Minibinder variants against barrier-to-autointegration factor-like protein

The binder covered a largely nonpolar surface of the barrier-to-autointegration factor-like protein from Bilateria, made up of two helical stretches, nearby loops bearing lysines, and both ends of the chain. All structures and binding outcomes here were computed rather than measured.

Target sequence: MGDKSVTELAGIGGALGRRLADKGFDKAYVVLGQFLLLKKDEEMFKEWLKDTVFANEREAHGCFYCLKEWCDAFL

Starting binder sequence: EVEDADLSPADKRELARLQKATAALVKRVDARYGKYFNPEDQEFLQVARIYAGASLKDLIAALFVTVEHFRDNGMPDIANSFDRLLNRLERIAN

This is the structural model for those sequences.
Amino acid sequence: MGDKSVTELAGIGGALGRRLADKGFDKAYVVLGQFLLLKKDEEMFKEWLKDTVFANEREAHGCFYCLKEWCDAFL
Amino acid sequence: EVEDADLSPADKRELARLQKATAALVKRVDARYGKYFNPEDQEFLQVARIYAGASLKDLIAALFVTVEHFRDNGMPDIANSFDRLLNRLERIAN
């Protein structure tokens, strides 16, 4: 459950998921942790993702909303 | 989705108790282990610290990632301590 791959987040493709894993963000919960550390701030989270793994706007937007919706629906 | 406003009085009281217990656990873990933590350990302890007084769902999310981090990184006693709080919170949410 908590060991789901980062590639299981909607908006994260195989290449982006591999780049995240290479930077130590190989589990979905690790990326969720960053989202929470940034206090669910859309602009800060998207900028972190773009800076860290060179995500484009579409990928960053999709990842942010996947995590937001996951928190809203899962919890 | 369960909102805090929709909780029974008993569940609101239990949530408040678990919020305080979370803050206390964070302080104890920091006091005992904090100087030995690497930056990632500190980040996940900080998530628990930031969200200790948060809504039911935000606290569940914070503890979920905190438990997973410490379990994955060879600190099962710390992970289990947070997990006991998480399990009680999840029962309120169900």

The 94-residue binder met this surface with its second and third helices. Each variant was built from and compared with the reference, meaning the best design up to that point, initially the starting binder. Mutated positions are always the binder's.

The first variant combined V to A at position 2 with A to Q at position 61. V2 had grazed target L75, and A61 had rested against it. The pair rendered the binder far less potent in predicted binding. No reliable pose emerged, though a longer, polar side chain may have fitted poorly at position 61.

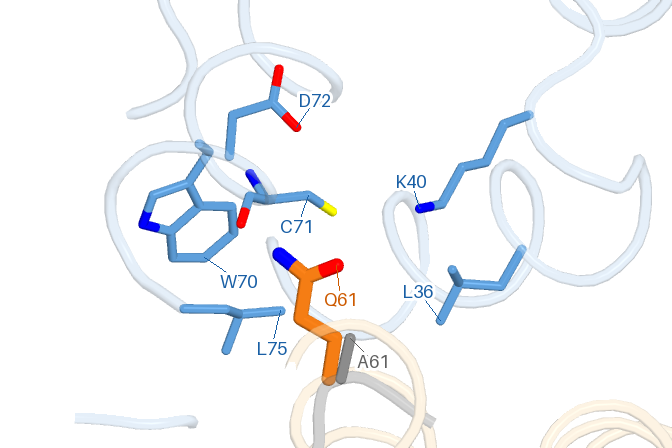
A to Q at position 61, overlaid on the reference pose, with the old side chain gray, the new one orange and target residues including L36, W70 and L75 blue. In every panel, a dashed line is a polar contact in that particular model; the discussion ignores those that don't recur across predictions.

Next came I to R at position 60 and A to E at position 61, both originally against target L75. With these introduced, the prediction was for much looser binding. The complex could not be modelled with confidence. Pressing charges against a nonpolar patch, away from water, was a plausible cause.

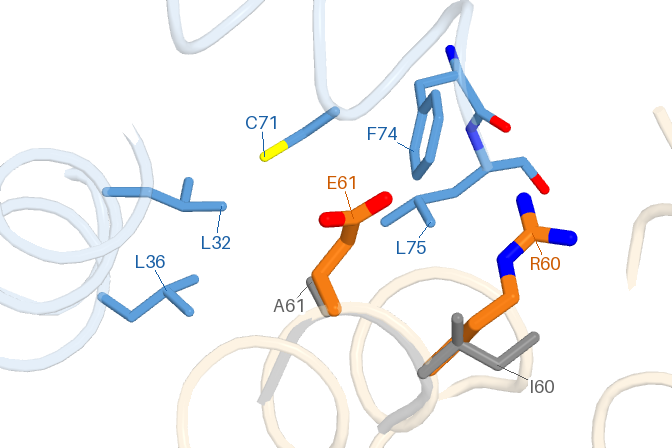
I to R at position 60 and A to E at position 61, overlaid on the reference pose near target L36, F74 and L75.

Another variant carried A to E at position 5, E to N at position 43 and I to G at position 60. A5 had made no lasting contact, E43 had touched target L37, and I60 target L75. This was predicted to be much the stronger binder and became the reference. E5 stayed free, N43 kept target L37, and G60 only brushed target F74 and L75. Binder I50, L56 and F64 gained contact with target L37, L75 and W70, respectively. Removing bulk at position 60 may have let the helix settle, although no mutation was tested alone.

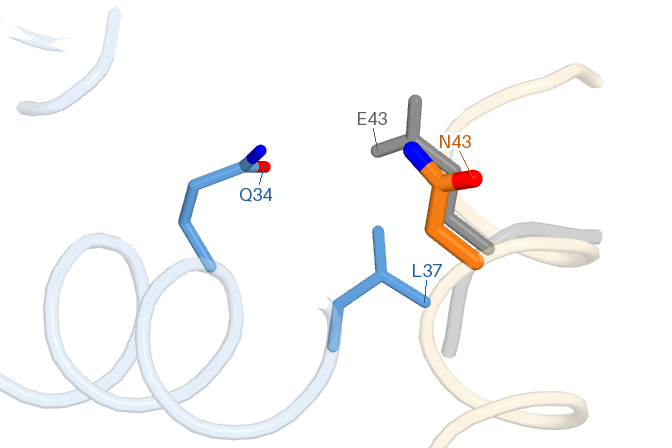
E to N at position 43, beside target Q34 and L37.

V to I at position 47, K to R at position 57 and E to M at position 68 followed. V47 had lain on target L36 and L37, K57 had hydrogen-bonded to the backbone of target D72, and E68 had touched target G2 and Y29. Incorporating them left predicted affinity about the same, and the reference stood. I47 added target G33, R57 also bonded to the backbone of target F74, and M68 held target Y29. Losses elsewhere, including binder I50 leaving target L37, may have offset these gains.

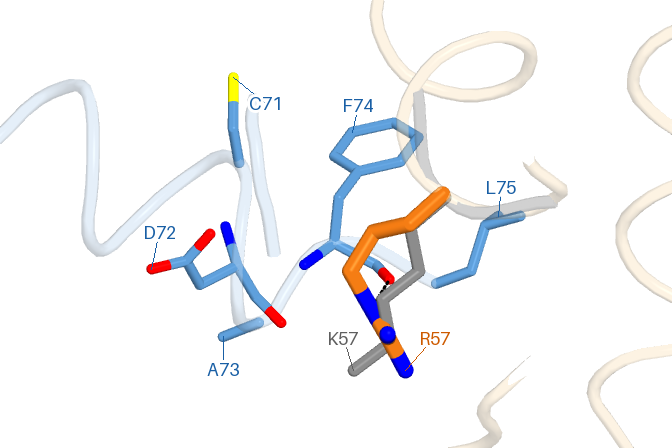
K to R at position 57, near target D72 and F74.

The next mutations were E to D at position 1, I to V at position 50, F to K at position 64 and D to H at position 72. On the target, E1 had grazed D72, I50 had touched L37 and K39, and F64 had met M1, W70 and F74. Binder D72 had formed a salt bridge with target K27 and a hydrogen bond with target Y29. The variant was a worse predicted binder than the reference. D1 changed little, V50 kept only target K39, and K64 and H72 made only glancing contact. Losing either the aromatic packing or the polar bonds could have explained the decline.

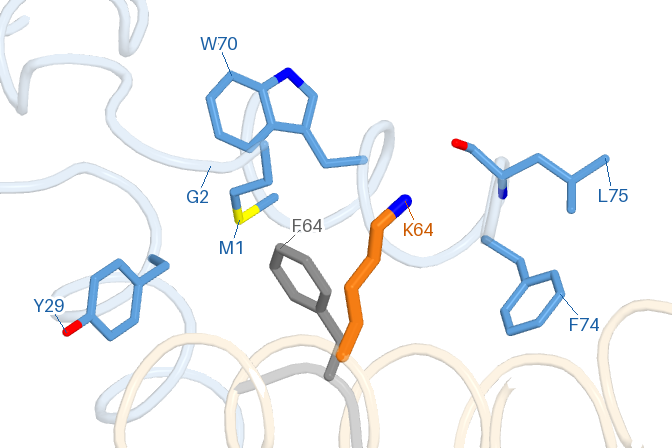
F to K at position 64, near target M1, W70 and F74.

N to V at position 43 was paired with G to Y at position 60. N43 had touched target L37, while G60 had skimmed target F74 and L75. These mutations left the binder far less potent in the prediction. V43 kept its partner and Y60 pressed on target F74 and L75, but binder F64 lost target W70 and binder V65 lost target G33. The tyrosine ring may have propped the helix away from the surface.

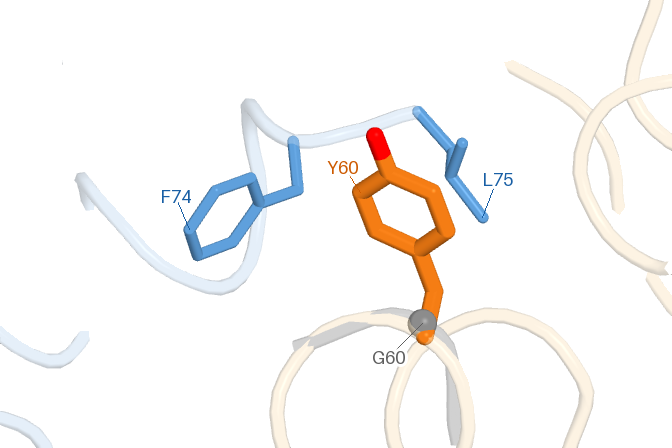
G to Y at position 60, beside target F74 and L75.

One variant combined F to W at position 44, L to Y at position 56, A to L at position 61 and V to L at position 65. The target partners had been Y29 and G33 for F44, L75 for L56, F74 for A61, and Y29, L32, G33 and L36 for V65. Introducing the set gave much looser computed binding. W44 and Y56 kept their partners and L61 added target L36 and C71, but L65 retained only target L32, and binder F64 lost target M1 and W70. The combined bulk probably crowded the third helix.

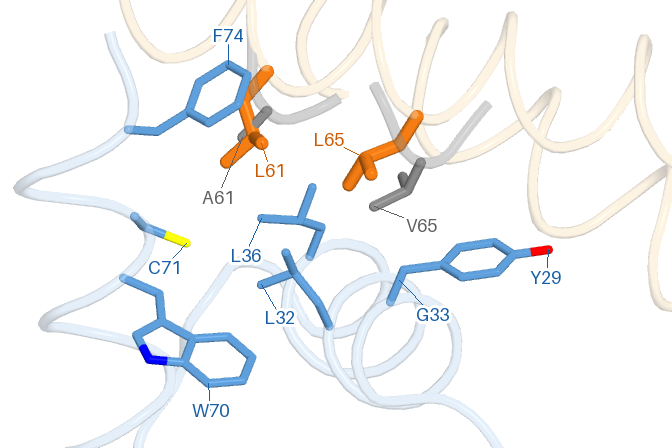
A to L at position 61 and V to L at position 65, near target L32, L36 and F74.

Then came G to F at position 60, A to F at position 61, F to W at position 64 and D to W at position 72. G60 had brushed target F74, A61 had rested on it, F64 had spanned target M1, W70 and F74, and binder D72 had held target K27 and Y29. The result was predicted to be by far the weaker binder. The rings all found contacts, but W64 moved off target W70 and F74, and the salt bridge to target K27 disappeared. Extra nonpolar surface apparently could not make up for the altered fit.

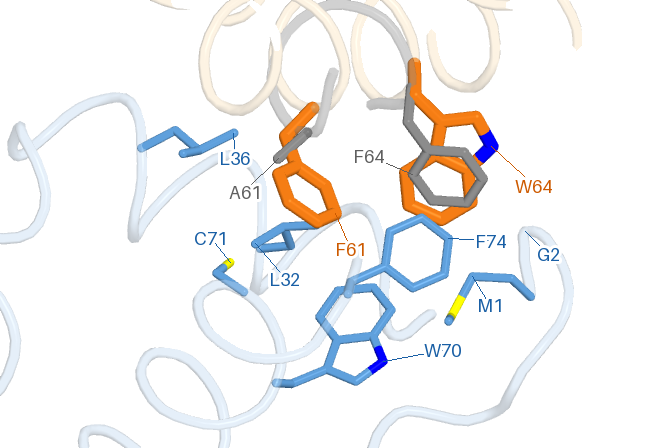
A to F at position 61 and F to W at position 64, near target M1, W70 and F74.

I to Y at position 50 was tried with V to L at position 65. I50 had touched target L37 and K39, and V65 had nestled among target Y29, L32, G33 and L36. Incorporating both sharply reduced predicted affinity. Y50 lost target L37 and L65 lost target G33. Leucine may have been too long for this site, though the tyrosine could have shared the blame.

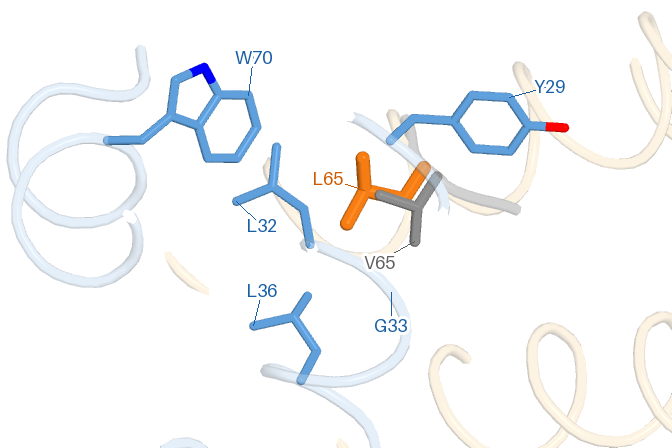
V to L at position 65, among target Y29, L32, G33 and L36.

Another set comprised N to D at position 43, V to A at position 47, L to F at position 56 and E to G at position 68. On the target, N43 had touched L37, V47 had covered L36 and L37, L56 had met L75, and E68 had reached G2 and Y29. The variant was computed to be a far worse binder than the reference. D43 and F56 kept their partners, but A47 scarcely reached target L37 and G68 offered only a backbone hydrogen bond to target Y29. Trimming probably left gaps, and glycine may also have loosened the helix at this position.

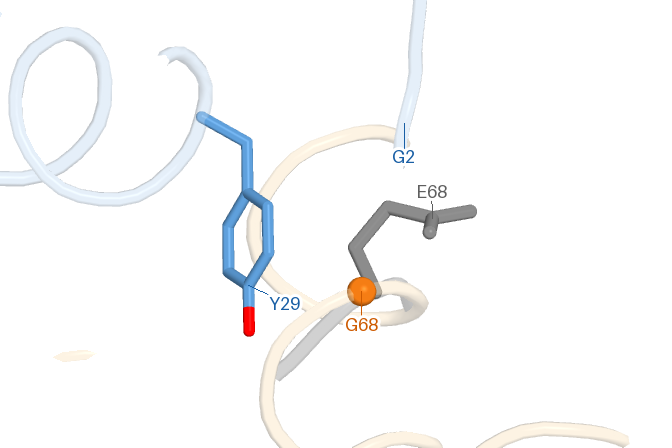
E to G at position 68, beside target G2 and Y29.

V to I at position 47 returned, with V to W at position 65. The valines had flanked target L36, with V47 also on target L37 and V65 on target Y29, L32 and G33. The pair made the binder much less potent in modelled binding. No dependable pose was found. Since I47 had appeared in a neutral variant, the large tryptophan was the likelier cause.

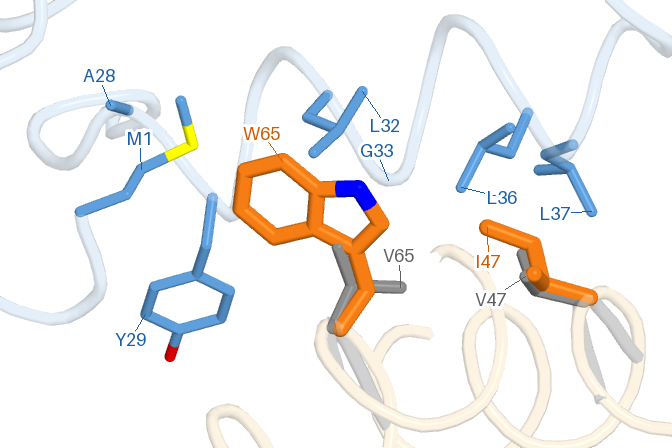
V to I at position 47 and V to W at position 65, overlaid on the reference pose near target Y29, G33, L36 and L37.

Next were N to W at position 43, V to T at position 47 and E to F at position 68. N43 and V47 had shared target L37, V47 also touching target L36, and E68 had met target G2 and Y29. With these in place, predicted binding was looser. W43 added target F25 and F68 added target D3, but T47 lost target L37 and binder I50 lost its packing. Binder D72 also came close to target D3, suggesting charge repulsion.

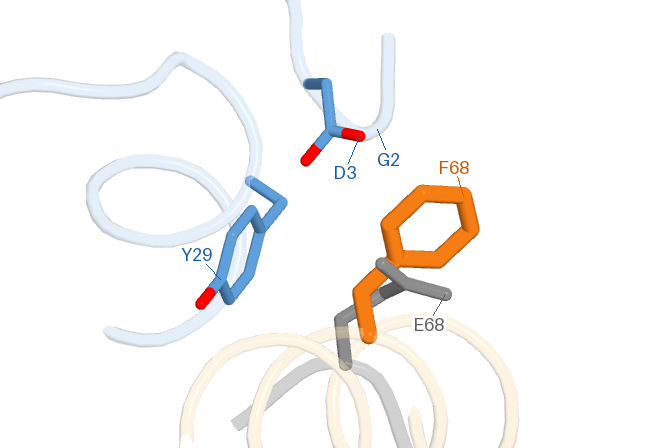
E to F at position 68, near target G2, D3 and Y29.

A variant was built with E to M at position 40 and E to K at position 90. E40 had lacked a stable contact, and E90 had grazed target L75. It was predicted to be the stronger binder and became the reference. M40 lay against target F25 and V30, while K90 still only grazed target L75. The flexible, nonpolar methionine probably extended the interface, although the charge reversal may also have contributed.

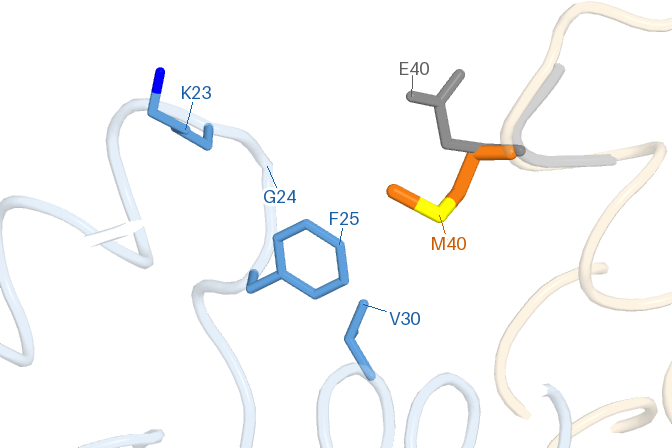
E to M at position 40, near target F25 and V30.

M to L at position 40 was then combined with Y to W at position 51, F to V at position 64 and H to D at position 69. On the target, M40 had covered F25 and V30, Y51 had bonded to the L36 backbone, F64 had touched M1 and F74, and H69 had skimmed Y29. Incorporating these greatly reduced expected affinity. W51 kept the bond and added target K39 and K40, and D69 remained marginal. L40 and V64 hardly reached the target, so lost packing was the likely cost.

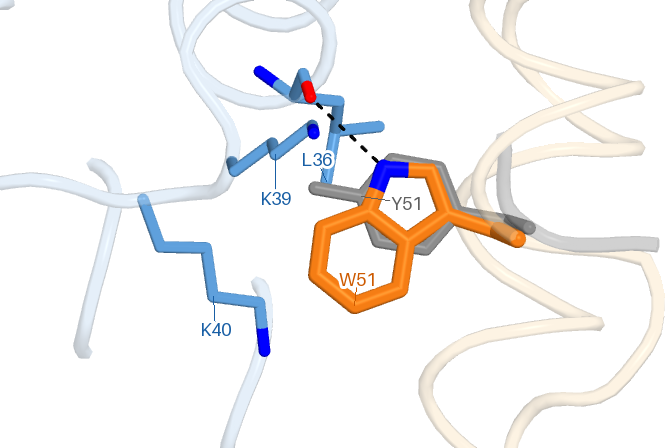
Y to W at position 51, beside target L36, K39 and K40.

F to R at position 44 came with V to K at position 47. F44 had covered target Y29, V30 and G33, and V47 target L36 and L37. This was a far worse predicted binder than the reference. Its placement was too uncertain to assign contacts, but charged side chains presumably suited this nonpolar helix face poorly.

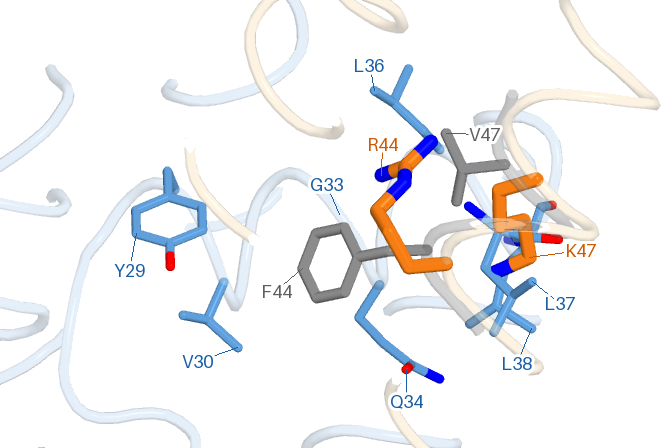
F to R at position 44 and V to K at position 47, overlaid on the reference pose near target Y29, G33 and L37.

Another variant carried E to S at position 1, E to R at position 3, A to V at position 61 and L to A at position 89. E1 had grazed target A73, E3 had no regular partner, A61 had touched target F74, and L89 target L75. The mutations rendered the binder more potent in predicted binding and were kept. V61 fitted among target L32, L36, W70, C71 and F74, and S1 hydrogen-bonded to the backbone of target D72. R3 stayed free, and A89 only brushed target L75. Valine plausibly filled a pocket too tight for leucine or phenylalanine, though its effect was not isolated.

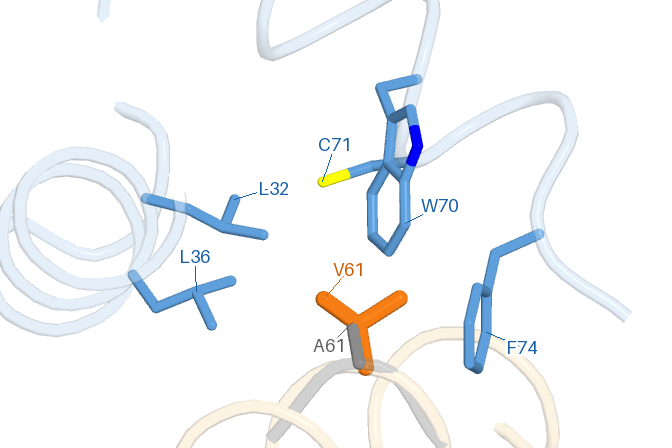
A to V at position 61, among target L32, L36, W70, C71 and F74.

That variant was the best overall, with a confidently modelled interface and far better predicted binding than the start. It carried the new residues S1, R3, E5, M40, N43, G60, V61, A89 and K90.

Final binder sequence: SVRDEDLSPADKRELARLQKATAALVKRVDARYGKYFNPMDQNFLQVARIYAGASLKDLGVALFVTVEHFRDNGMPDIANSFDRLLNRAKRIAN

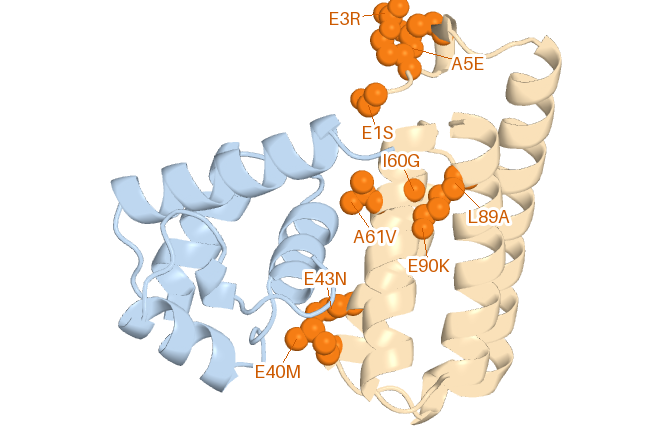
The final complex, with the target pale blue, the binder pale orange and side chains differing from the start as orange spheres.

With the caveat that mutations were always tested in groups, the predictions favored a closely fitted nonpolar core: valines at binder positions 47, 61 and 65 around target L36, phenylalanines at 44 and 64, isoleucine at 50, methionine at 40 reaching target F25 and V30, and minimal bulk at 60. Around it, the favored design kept polar anchors, with binder Y51 and K57 bonding to target backbone, and binder D58 and D72 pairing with target K40 and K27. The predictions argued against charges at 44, 47, 61 or 64, side chains larger than valine at 61 or 65, rings at 60, and trimming the side chains at 47, 64 or 68.